# Swaps in a nanobody against a Segatella heavy metal-binding domain-containing protein

Target sequence: MTKVLTTASDHIEGYKITALGGVAMATSVSIHYDSSISTAMSALSSLFQGSDEVNGEEIQDTYAHAVNKLINTATKNNCNAIINLKFDSISLPNQQKDGSTYIAVTAYGNICKIKKA

Starting nanobody, numbered sequentially like the target rather than by an antibody scheme: QVQLQESGGGLVQPGGSLRLSCAASGSIYTILSIGWYRQVPGKERELVATILITDLTGFADSARGRFTISRGNAKNTVYLQMNNLKPEDTAVYYCWSRDVNDIKTRTWGQGTQVTVSS

This is the structural model for those sequences.
């Protein structure tokens, strides 16, 4: 048994929550040198401009790593589920490196223990 | 154990549209993202579009502006709407998913042929 169930919803169909573990969050940071960083910024801009574009597996990997860290937090707290999963992201210029950008993604949600209903 | 079933491929004229569907079943609450790759014979598979469980979407440059990706009401079906199709869009389109518990592994569907030709 190693699988943690995740959802953006407040419930997982067919399961009941038996214990609440509270809010947890985890952040993953990557450094990027090309249009993939620009694409992440475009996705945020698109929410305000009406265009819905995100590009590149590199950006998606940052999201995946953030969730993986959150999974580890759930496991450490004897939880087997995360509900209300959300992401927040920012990009920042790297003051120490020419032309690079840091992309930070925070995954957060409620960690909990669930049992088949 | 996620299983993916694709549908909606076929033959279409240049400028036409197709809608691909991918239905996920099994352990669907382990899915981080669902998306589409395509493969032209002799070339590597390339990303087309992806959608996260939070409905954030991403596109390859070749698909941007012409393709859209959306999730159905049941949340385990994902649609790829392809508009203004061109001959260079001819490929086998594969649905894929990424697992929250093993982010390096992808599950693939069987593939569906899209052919854009007169």
């Amino acid at each position: 048994m190693t699988k943690v169930l995740t959802t953006a919803s407040d419930h997982i169909e067919g399961y009941k929550i038996t214990a609440l573990g509270g809010v947890a969050m985890a952040t993953s940071v990557s450094i990027h040198y090309d249009s993939s960083i620009s694409t992440a910024m475009s996705a945020l801009s698109s929410l305000f401009q009406g265009s819905d574009e995100v590009n590149g597996e590199e950006i998606q990997d940052t999201y995946a790593h953030a969730v993986n860290k959150l999974i580890n937090t759930a496991t450490k707290n004897n939880c087997n589920a995360i509900i209300n999963l959300k992401f927040d992201s920012i990009s920042l210029p790297n003051q120490q490196k020419d032309g690079s950008t840091y992309i930070a993604v925070t995954a957060y949600g409620n960690i909990c223990k669930i049992k088949k209903a | 154990q996620v299983q993916l079933q694709e549908s909606g491929g076929g033959l279409v004229q240049p400028g036409g549209s197709l809608r691909l569907s991918c239905a996920a079943s099994g352990s669907i609450y382990t899915i981080l993202s669902i998306g589409w790759y395509r493969q032209v014979p002799g070339k590597e598979r390339e990303l087309v579009a992806t959608i996260l469980i939070t409905d954030l979407t991403g596109f390859a440059d070749s698909a941007r502006g012409r393709f859209t990706i959306s999730r159905g009401n049941a949340k385990n079906t994902v649609y790829l709407q392809m508009n203004n199709l061109k001959p260079e869009d001819t490929a086998v389109y594969y649905c894929w998913s990424r697992d929250v518990n093993d982010i390096k592994t992808r599950t693939w569907g069987q593939g569906t042929q899209v052919t854009v030709s007169s």

All structures and binding outcomes here are computed predictions, not assay measurements.

## Round 1: leucine 56 to isoleucine, arginine 106 to tyrosine

Predicted affinity increases, and the pair is carried forward in the best design so far. In the nanobody's CDR2, Leu56 packs against the target's Tyr63, while Ile56 meets its Phe87 instead, still pairing an aliphatic side chain with an aromatic ring. In CDR3, Tyr106 gives up Arg106's salt bridge to the target's Glu57 and makes no stable contact. That bridge appears dispensable, but neither swap can be credited alone.

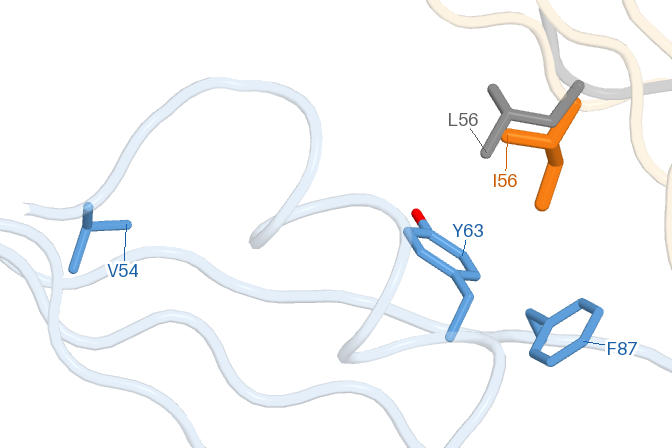
Leucine 56 to isoleucine near Val54, Tyr63 and Phe87, with the old side chain gray, the new one orange and target residues blue. Here and below, any dashes link polar atoms that lie close in one sampled model; the text counts only contacts that most of the models share.

## Round 2: asparagine 101 to tyrosine

This CDR3 swap brings a large predicted loss. Asn101 lies against the target's Lys3 and Val4 and hydrogen-bonds to the Val4 backbone. Tyr101 keeps that bond but trades Val4 packing for Ile71. The pose shifts, and despite new hydrogen bonds elsewhere, the binder's Ile53, Arg98 and Val100 each lose a contact. The ring may be too bulky here.

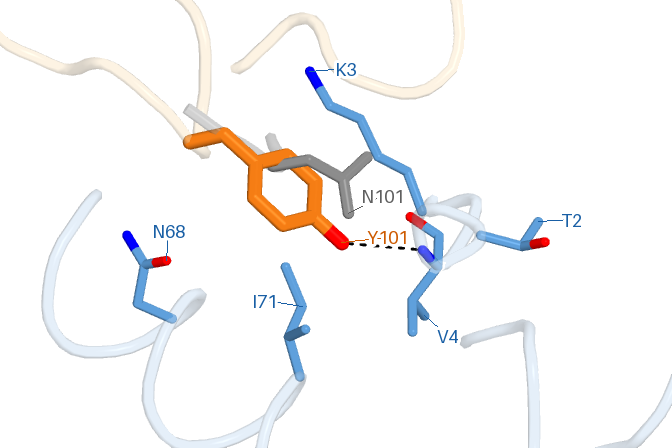
Asparagine 101 to tyrosine beside the target's Lys3, Val4, Asn68 and Ile71.

## Round 3: arginine 98 to lysine, asparagine 101 to phenylalanine

Predicted affinity is far lower, and no reliable pose emerges. Lysine keeps the charge of CDR3's Arg98 but lacks its flat guanidinium group, which might alter its fit against the target's Ala64. Phenylalanine's side chain cannot hydrogen-bond to the target's Val4 backbone. Either swap could be responsible.

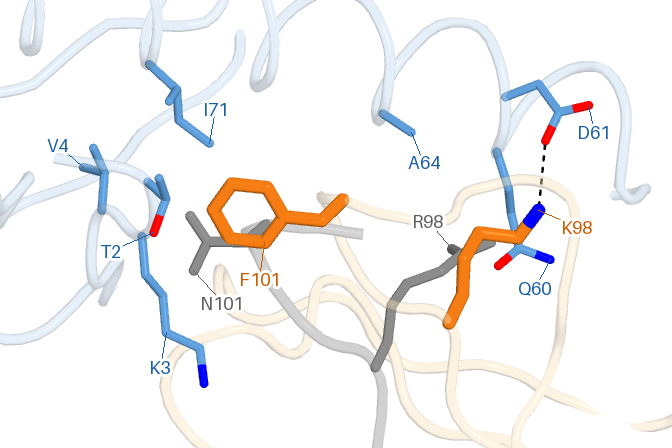
Arginine 98 to lysine and asparagine 101 to phenylalanine, with the target's Lys3, Val4, Gln60, Asp61 and Ala64.

## Round 4: isoleucine 53 to tyrosine, asparagine 101 to tyrosine

The modelled interface deteriorates sharply. CDR2's Ile53 rests on the target's Thr6, Thr7 and Leu85; Tyr53 leaves Thr7, reaches Phe87 and hydrogen-bonds to Thr6. Tyr101 again reaches the target's Ile71. The pose moves, costing the binder's Leu32, Thr54 and Ile56 contacts. Since Tyr101 alone is very damaging, Tyr53's share is unclear.

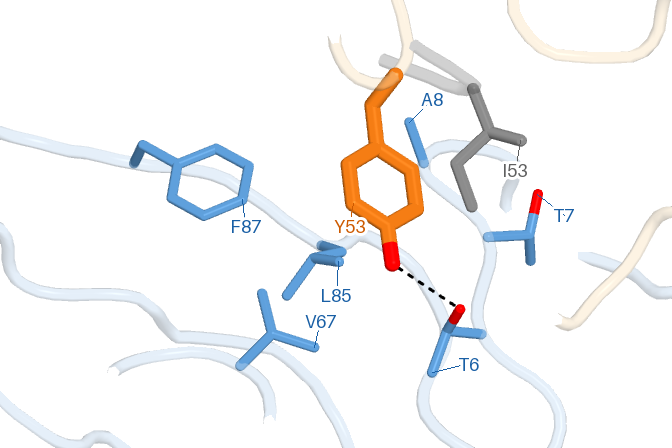
Isoleucine 53 to tyrosine among the target's Thr6, Thr7, Leu85 and Phe87.

## Round 5: isoleucine 31 to valine, threonine 54 to serine

The result is a predicted loss. CDR1 position 31 only grazes the target's Thr6 with either residue. In CDR2, Thr54 packs on the target's Leu85 and Phe87, whereas Ser54 retains only Phe87. Threonine's methyl group may help cover this hydrophobic patch, though the swaps are not separated.

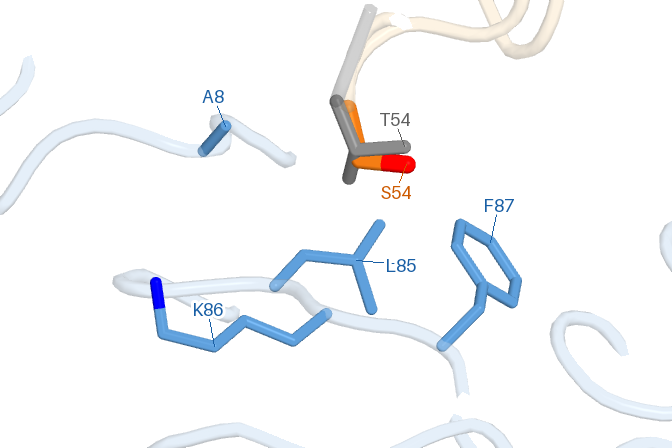
Threonine 54 to serine beside the target's Leu85 and Phe87.

## Round 6: threonine 54 to phenylalanine, valine 100 to threonine

Predicted affinity decreases steeply. Phe54 extends threonine's contacts to the target's Ala8 and Lys86. CDR3's Val100 touches the target's Thr6, Val67 and Ile71, but Thr100 keeps only Val67. Other contacts rearrange, with the binder's Leu52 leaving Phe87 and its Ile53 leaving Thr6. The new ring may crowd these neighbours, although Thr100 could also contribute.

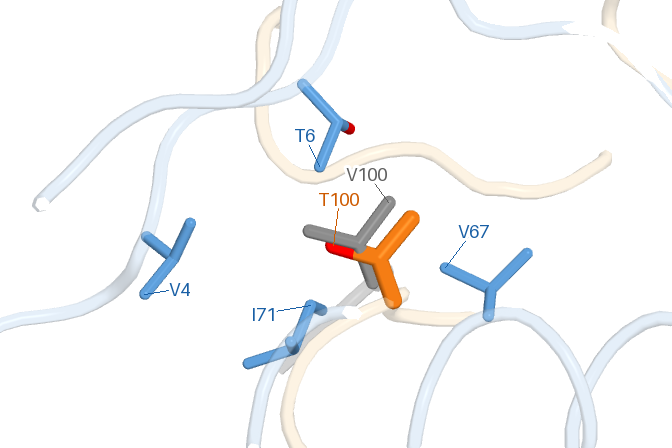
Valine 100 to threonine near the target's Thr6, Val67 and Ile71.

## Round 7: tyrosine 29 to phenylalanine, asparagine 101 to tyrosine

A large predicted loss follows, leaving the placement uncertain. CDR1's Tyr29 packs on the target's Leu5, Thr7 and Ile12, pairs backbones with Thr6, and hydrogen-bonds to the Glu13 backbone. Phenylalanine lacks the hydroxyl for that last bond, but the accompanying Tyr101 obscures what this costs.

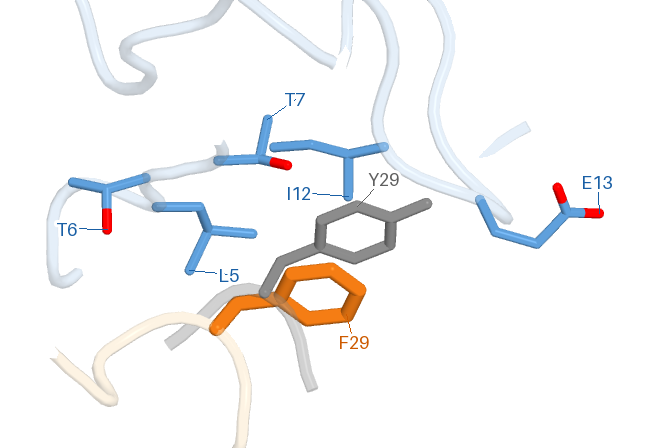
Tyrosine 29 to phenylalanine with the target's Leu5, Thr7, Ile12 and Glu13.

## Round 8: leucine 32 to valine, isoleucine 53 to tyrosine

Predicted affinity falls a long way, and the nanobody cannot be placed confidently. CDR1's Leu32 lies on Ala64 and Val67 of the target's helix, which the shorter valine may struggle to reach. Tyr53 adds bulk beside the target's Thr6 and Leu85. Their effects cannot be told apart.

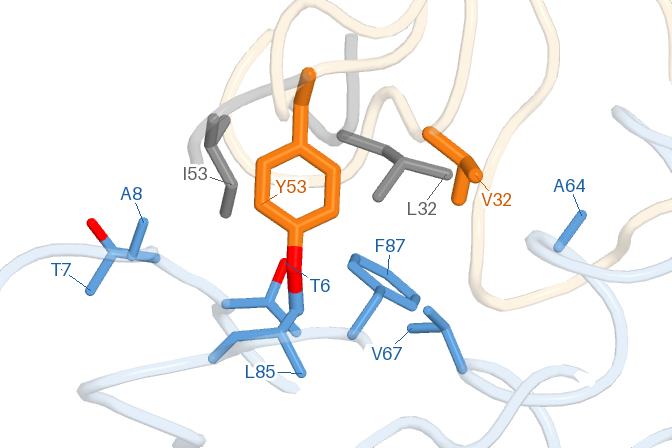
Leucine 32 to valine and isoleucine 53 to tyrosine, with the target's Thr6, Ala64, Val67 and Leu85.

## Round 9: threonine 30 to alanine

Predicted affinity is lower with this CDR1 swap. Thr30 only brushes the target's Lys3 and Leu5, and Ala30 has no lasting contact. Even this light touch may matter, or threonine may support the loop's shape.

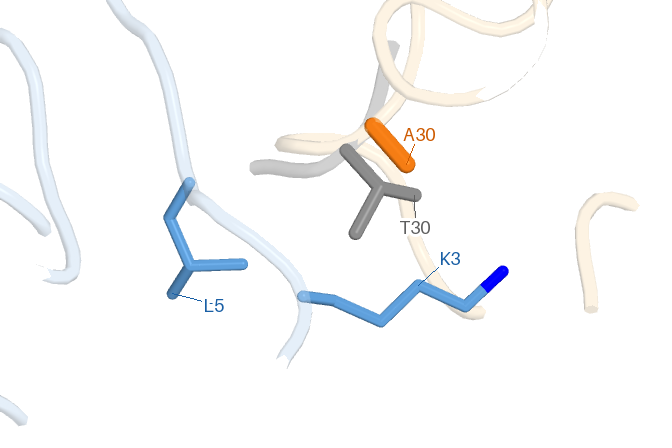
Threonine 30 to alanine near the target's Lys3 and Leu5.

## Round 10: isoleucine 31 to phenylalanine, isoleucine 53 to alanine

The modelled interface deteriorates badly, with no dependable pose. Ala53 removes most of the side chain covering the target's Thr6, Thr7 and Leu85, while Phe31 enlarges one that scarcely meets Thr6. Lost packing and crowding are both plausible causes.

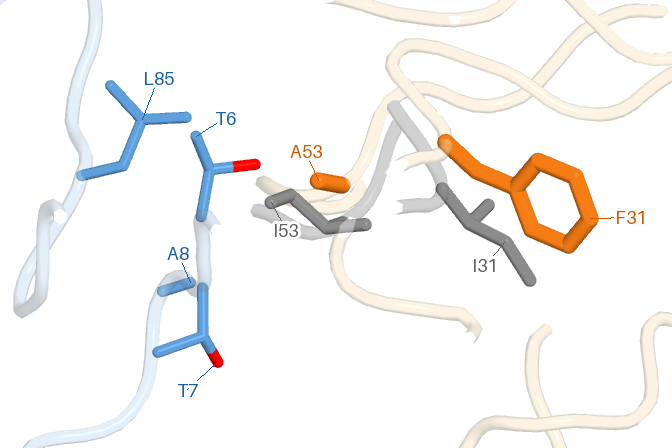
Isoleucine 31 to phenylalanine and isoleucine 53 to alanine, with the target's Thr6, Thr7 and Leu85.

## Round 11: leucine 32 to isoleucine, threonine 54 to isoleucine

The pair gives a large predicted loss and no trustworthy placement. Ile32 branches closer to the backbone than the leucine lying on the target's Ala64 and Val67. Ile54 replaces a small polar residue beside the target's Leu85 and Phe87. Hydrophobicity alone seems insufficient, though which swap fits poorly is unresolved.

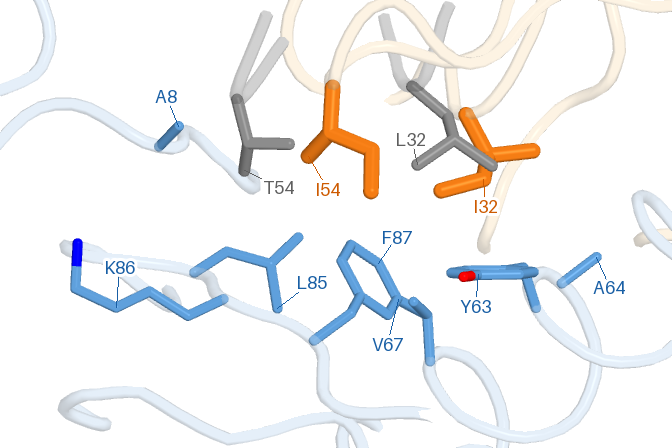
Leucine 32 and threonine 54 to isoleucine, with the target's Ala64, Val67, Leu85 and Phe87.

## Round 12: tyrosine 29 to arginine

Predicted affinity is much lower. Arg29 preserves the hydrogen bonds to the target's Thr6 and Glu13 backbones and the packing on Leu5 and Ile12, but loses Thr7. That modest change does not fully explain the drop; a flexible, charged chain probably suits this partly hydrophobic site less than a rigid ring.

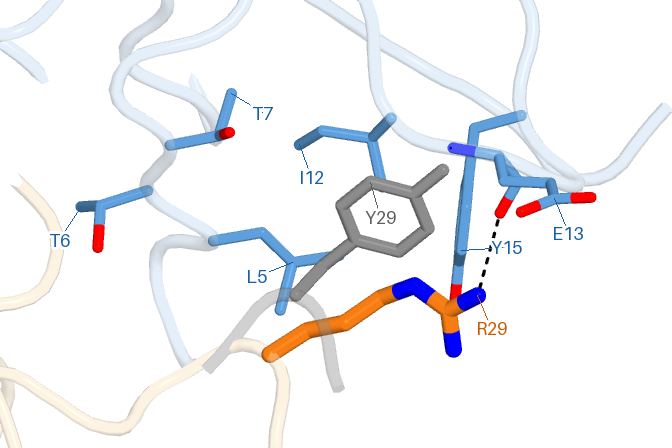
Tyrosine 29 to arginine among the target's Leu5, Thr7, Ile12 and Glu13.

## Round 13: tyrosine 29 to isoleucine

Predicted affinity decreases sharply, and no convincing pose is found. Isoleucine is hydrophobic but has neither tyrosine's ring nor a hydroxyl for the target's Glu13 backbone. Together with the arginine result, this suggests the site needs both tyrosine's shape and its polar tip.

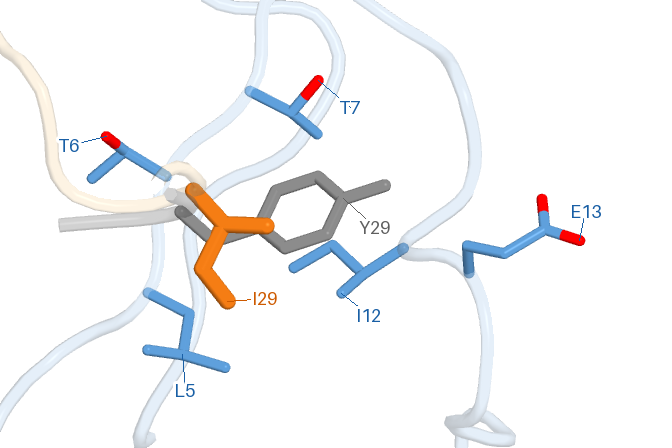
Tyrosine 29 to isoleucine, laid onto the earlier design's pose, with the target's Leu5, Thr7, Ile12 and Glu13.

## Round 14: valine 100 to serine

This swap brings a predicted gain and joins the best design so far. Where Val100 packs on the target's Thr6, Val67 and Ile71, Ser100 merely skims them, along with Val4 and Asn68. The binder's Tyr29 gains a backbone hydrogen bond to the target's Thr6, and its Thr30 now packs on Lys3. A smaller residue may let the loops settle better, but both contacts also appear in round 6, so they cannot be the whole explanation.

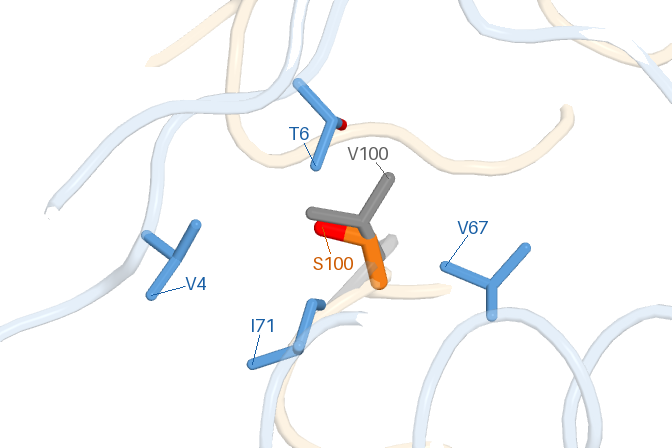
Valine 100 to serine near the target's Val4, Thr6, Val67 and Ile71.

## Round 15: asparagine 101 to tyrosine

With Ser100 next door, this swap still produces a large predicted loss. Asn101 now hydrogen-bonds to the target's Val4 backbone and, through its own backbone, to Asn68. Tyr101 loses both bonds while packing on the target's Lys3, Val4 and Ile71, and the binder's Tyr29 loses its added bond to Thr6. As in round 2, the ring seems to disturb the surrounding fit.

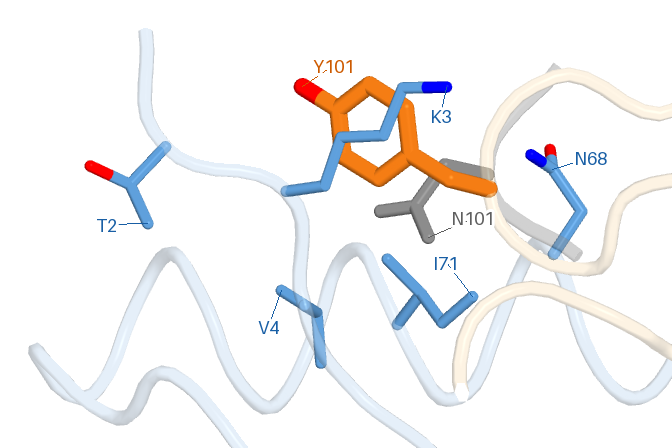
Asparagine 101 to tyrosine with the target's Lys3, Val4, Asn68 and Ile71.

## Round 16: isoleucine 34 to methionine

Predicted affinity is essentially unchanged, and Ile34 stays. Neither hydrophobic side chain at this CDR1 position makes steady contact with the target, which likely explains the indifference.

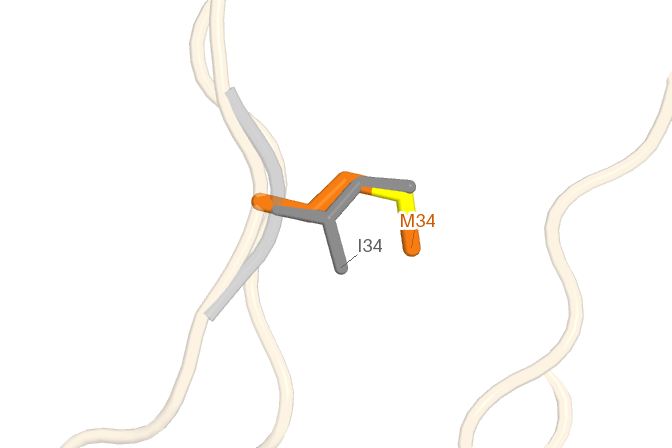
Isoleucine 34 to methionine, with no target residue close enough to draw.

## Round 17: leucine 32 to phenylalanine, asparagine 101 to tyrosine

The modelled interface deteriorates greatly. Phe32 adds the target's Tyr63 to leucine's Ala64 and Val67 contacts. Tyr101 reaches the target's Ile71 and keeps the Asn68 bond but loses the one to Val4. The binder's Ile53 leaves Thr7 and its Arg98 leaves Ala64. Tyr101 alone could account for a drop this large.

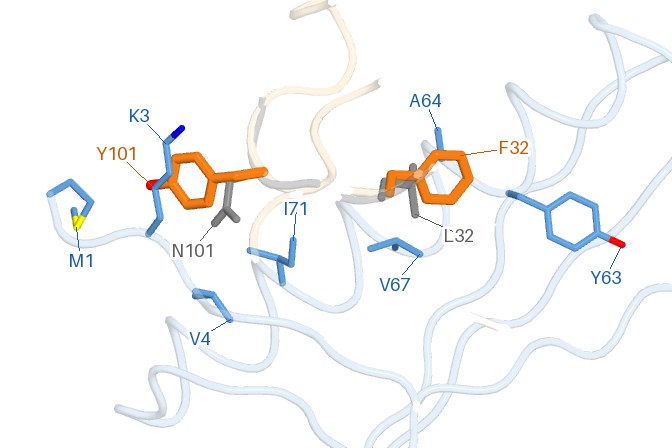
Leucine 32 to phenylalanine and asparagine 101 to tyrosine, with the target's Lys3, Val4, Tyr63, Val67 and Ile71.

## Round 18: leucine 32 to phenylalanine, serine 100 to valine

Predicted affinity decreases. Phe32 spreads over the target's Ile59, Tyr63, Ala64 and Val67, and Val100 resumes packing on Thr6, Val67 and Ile71. However, the binder's Tyr29 loses its added hydrogen bond, and its Ile53 and Arg98 each shed a contact. Undoing round 14 may suffice to explain the loss, leaving Phe32's own effect uncertain.

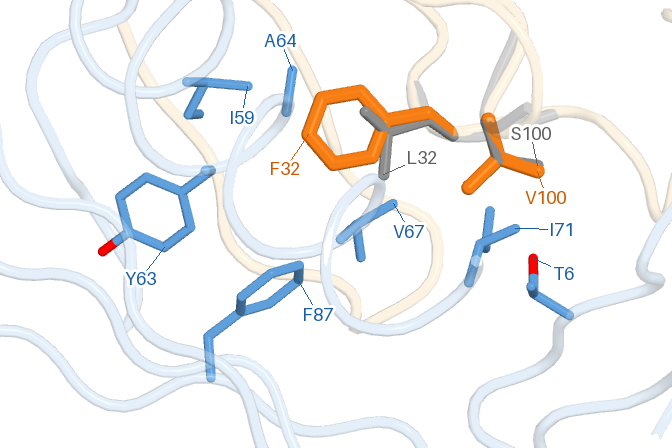
Leucine 32 to phenylalanine and serine 100 to valine, with the target's Thr6, Tyr63, Ala64, Val67 and Ile71.

## What the predictions favor against this target

The best design overall comes from round 14 and carries Ile56, Ser100 and Tyr106. Its predicted affinity is far higher than that of the start, with moderate confidence in the modelled interface.

Final sequence: QVQLQESGGGLVQPGGSLRLSCAASGSIYTILSIGWYRQVPGKERELVATILITDITGFADSARGRFTISRGNAKNTVYLQMNNLKPEDTAVYYCWSRDSNDIKTYTWGQGTQVTVSS

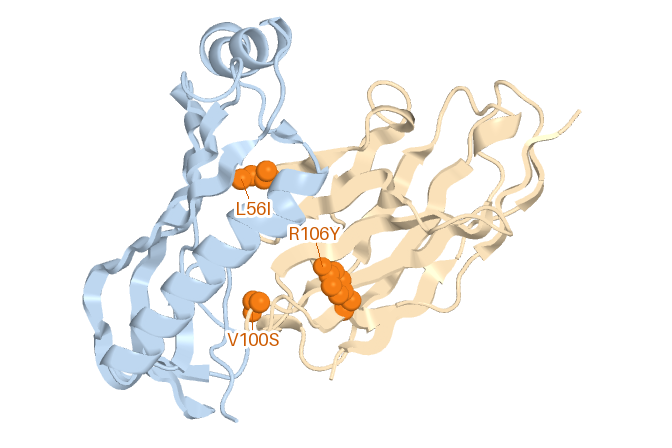
The final complex, with the target pale blue, the nanobody pale orange and side chains that differ from the start as orange spheres.

Along the target's N-terminal loop, the predictions most clearly favor tyrosine at binder position 29 and a compact, polar asparagine at 101, both hydrogen-bonding to the target's backbone. They also prefer threonine to alanine at 30 and serine to valine at 100. The binder's Asp99 forms a salt bridge with the target's Lys3.

The target's Leu85 and Phe87 patch is covered by the binder's Leu52, Ile53, Thr54 and Ile56, and its helix around Ala64 by Leu32, Arg98 and Ile103. Medium-sized, mostly aliphatic side chains appear to suit these surfaces, although the evidence comes from paired swaps and Leu52 and Ile103 are untested. Position 34 tolerates methionine, and a salt bridge from 106 seems unnecessary.

The predictions argue against replacing Tyr29, putting an aromatic ring at 101, or adding bulk simply to touch more of the target: larger side chains repeatedly gain contacts here while their neighbours lose them.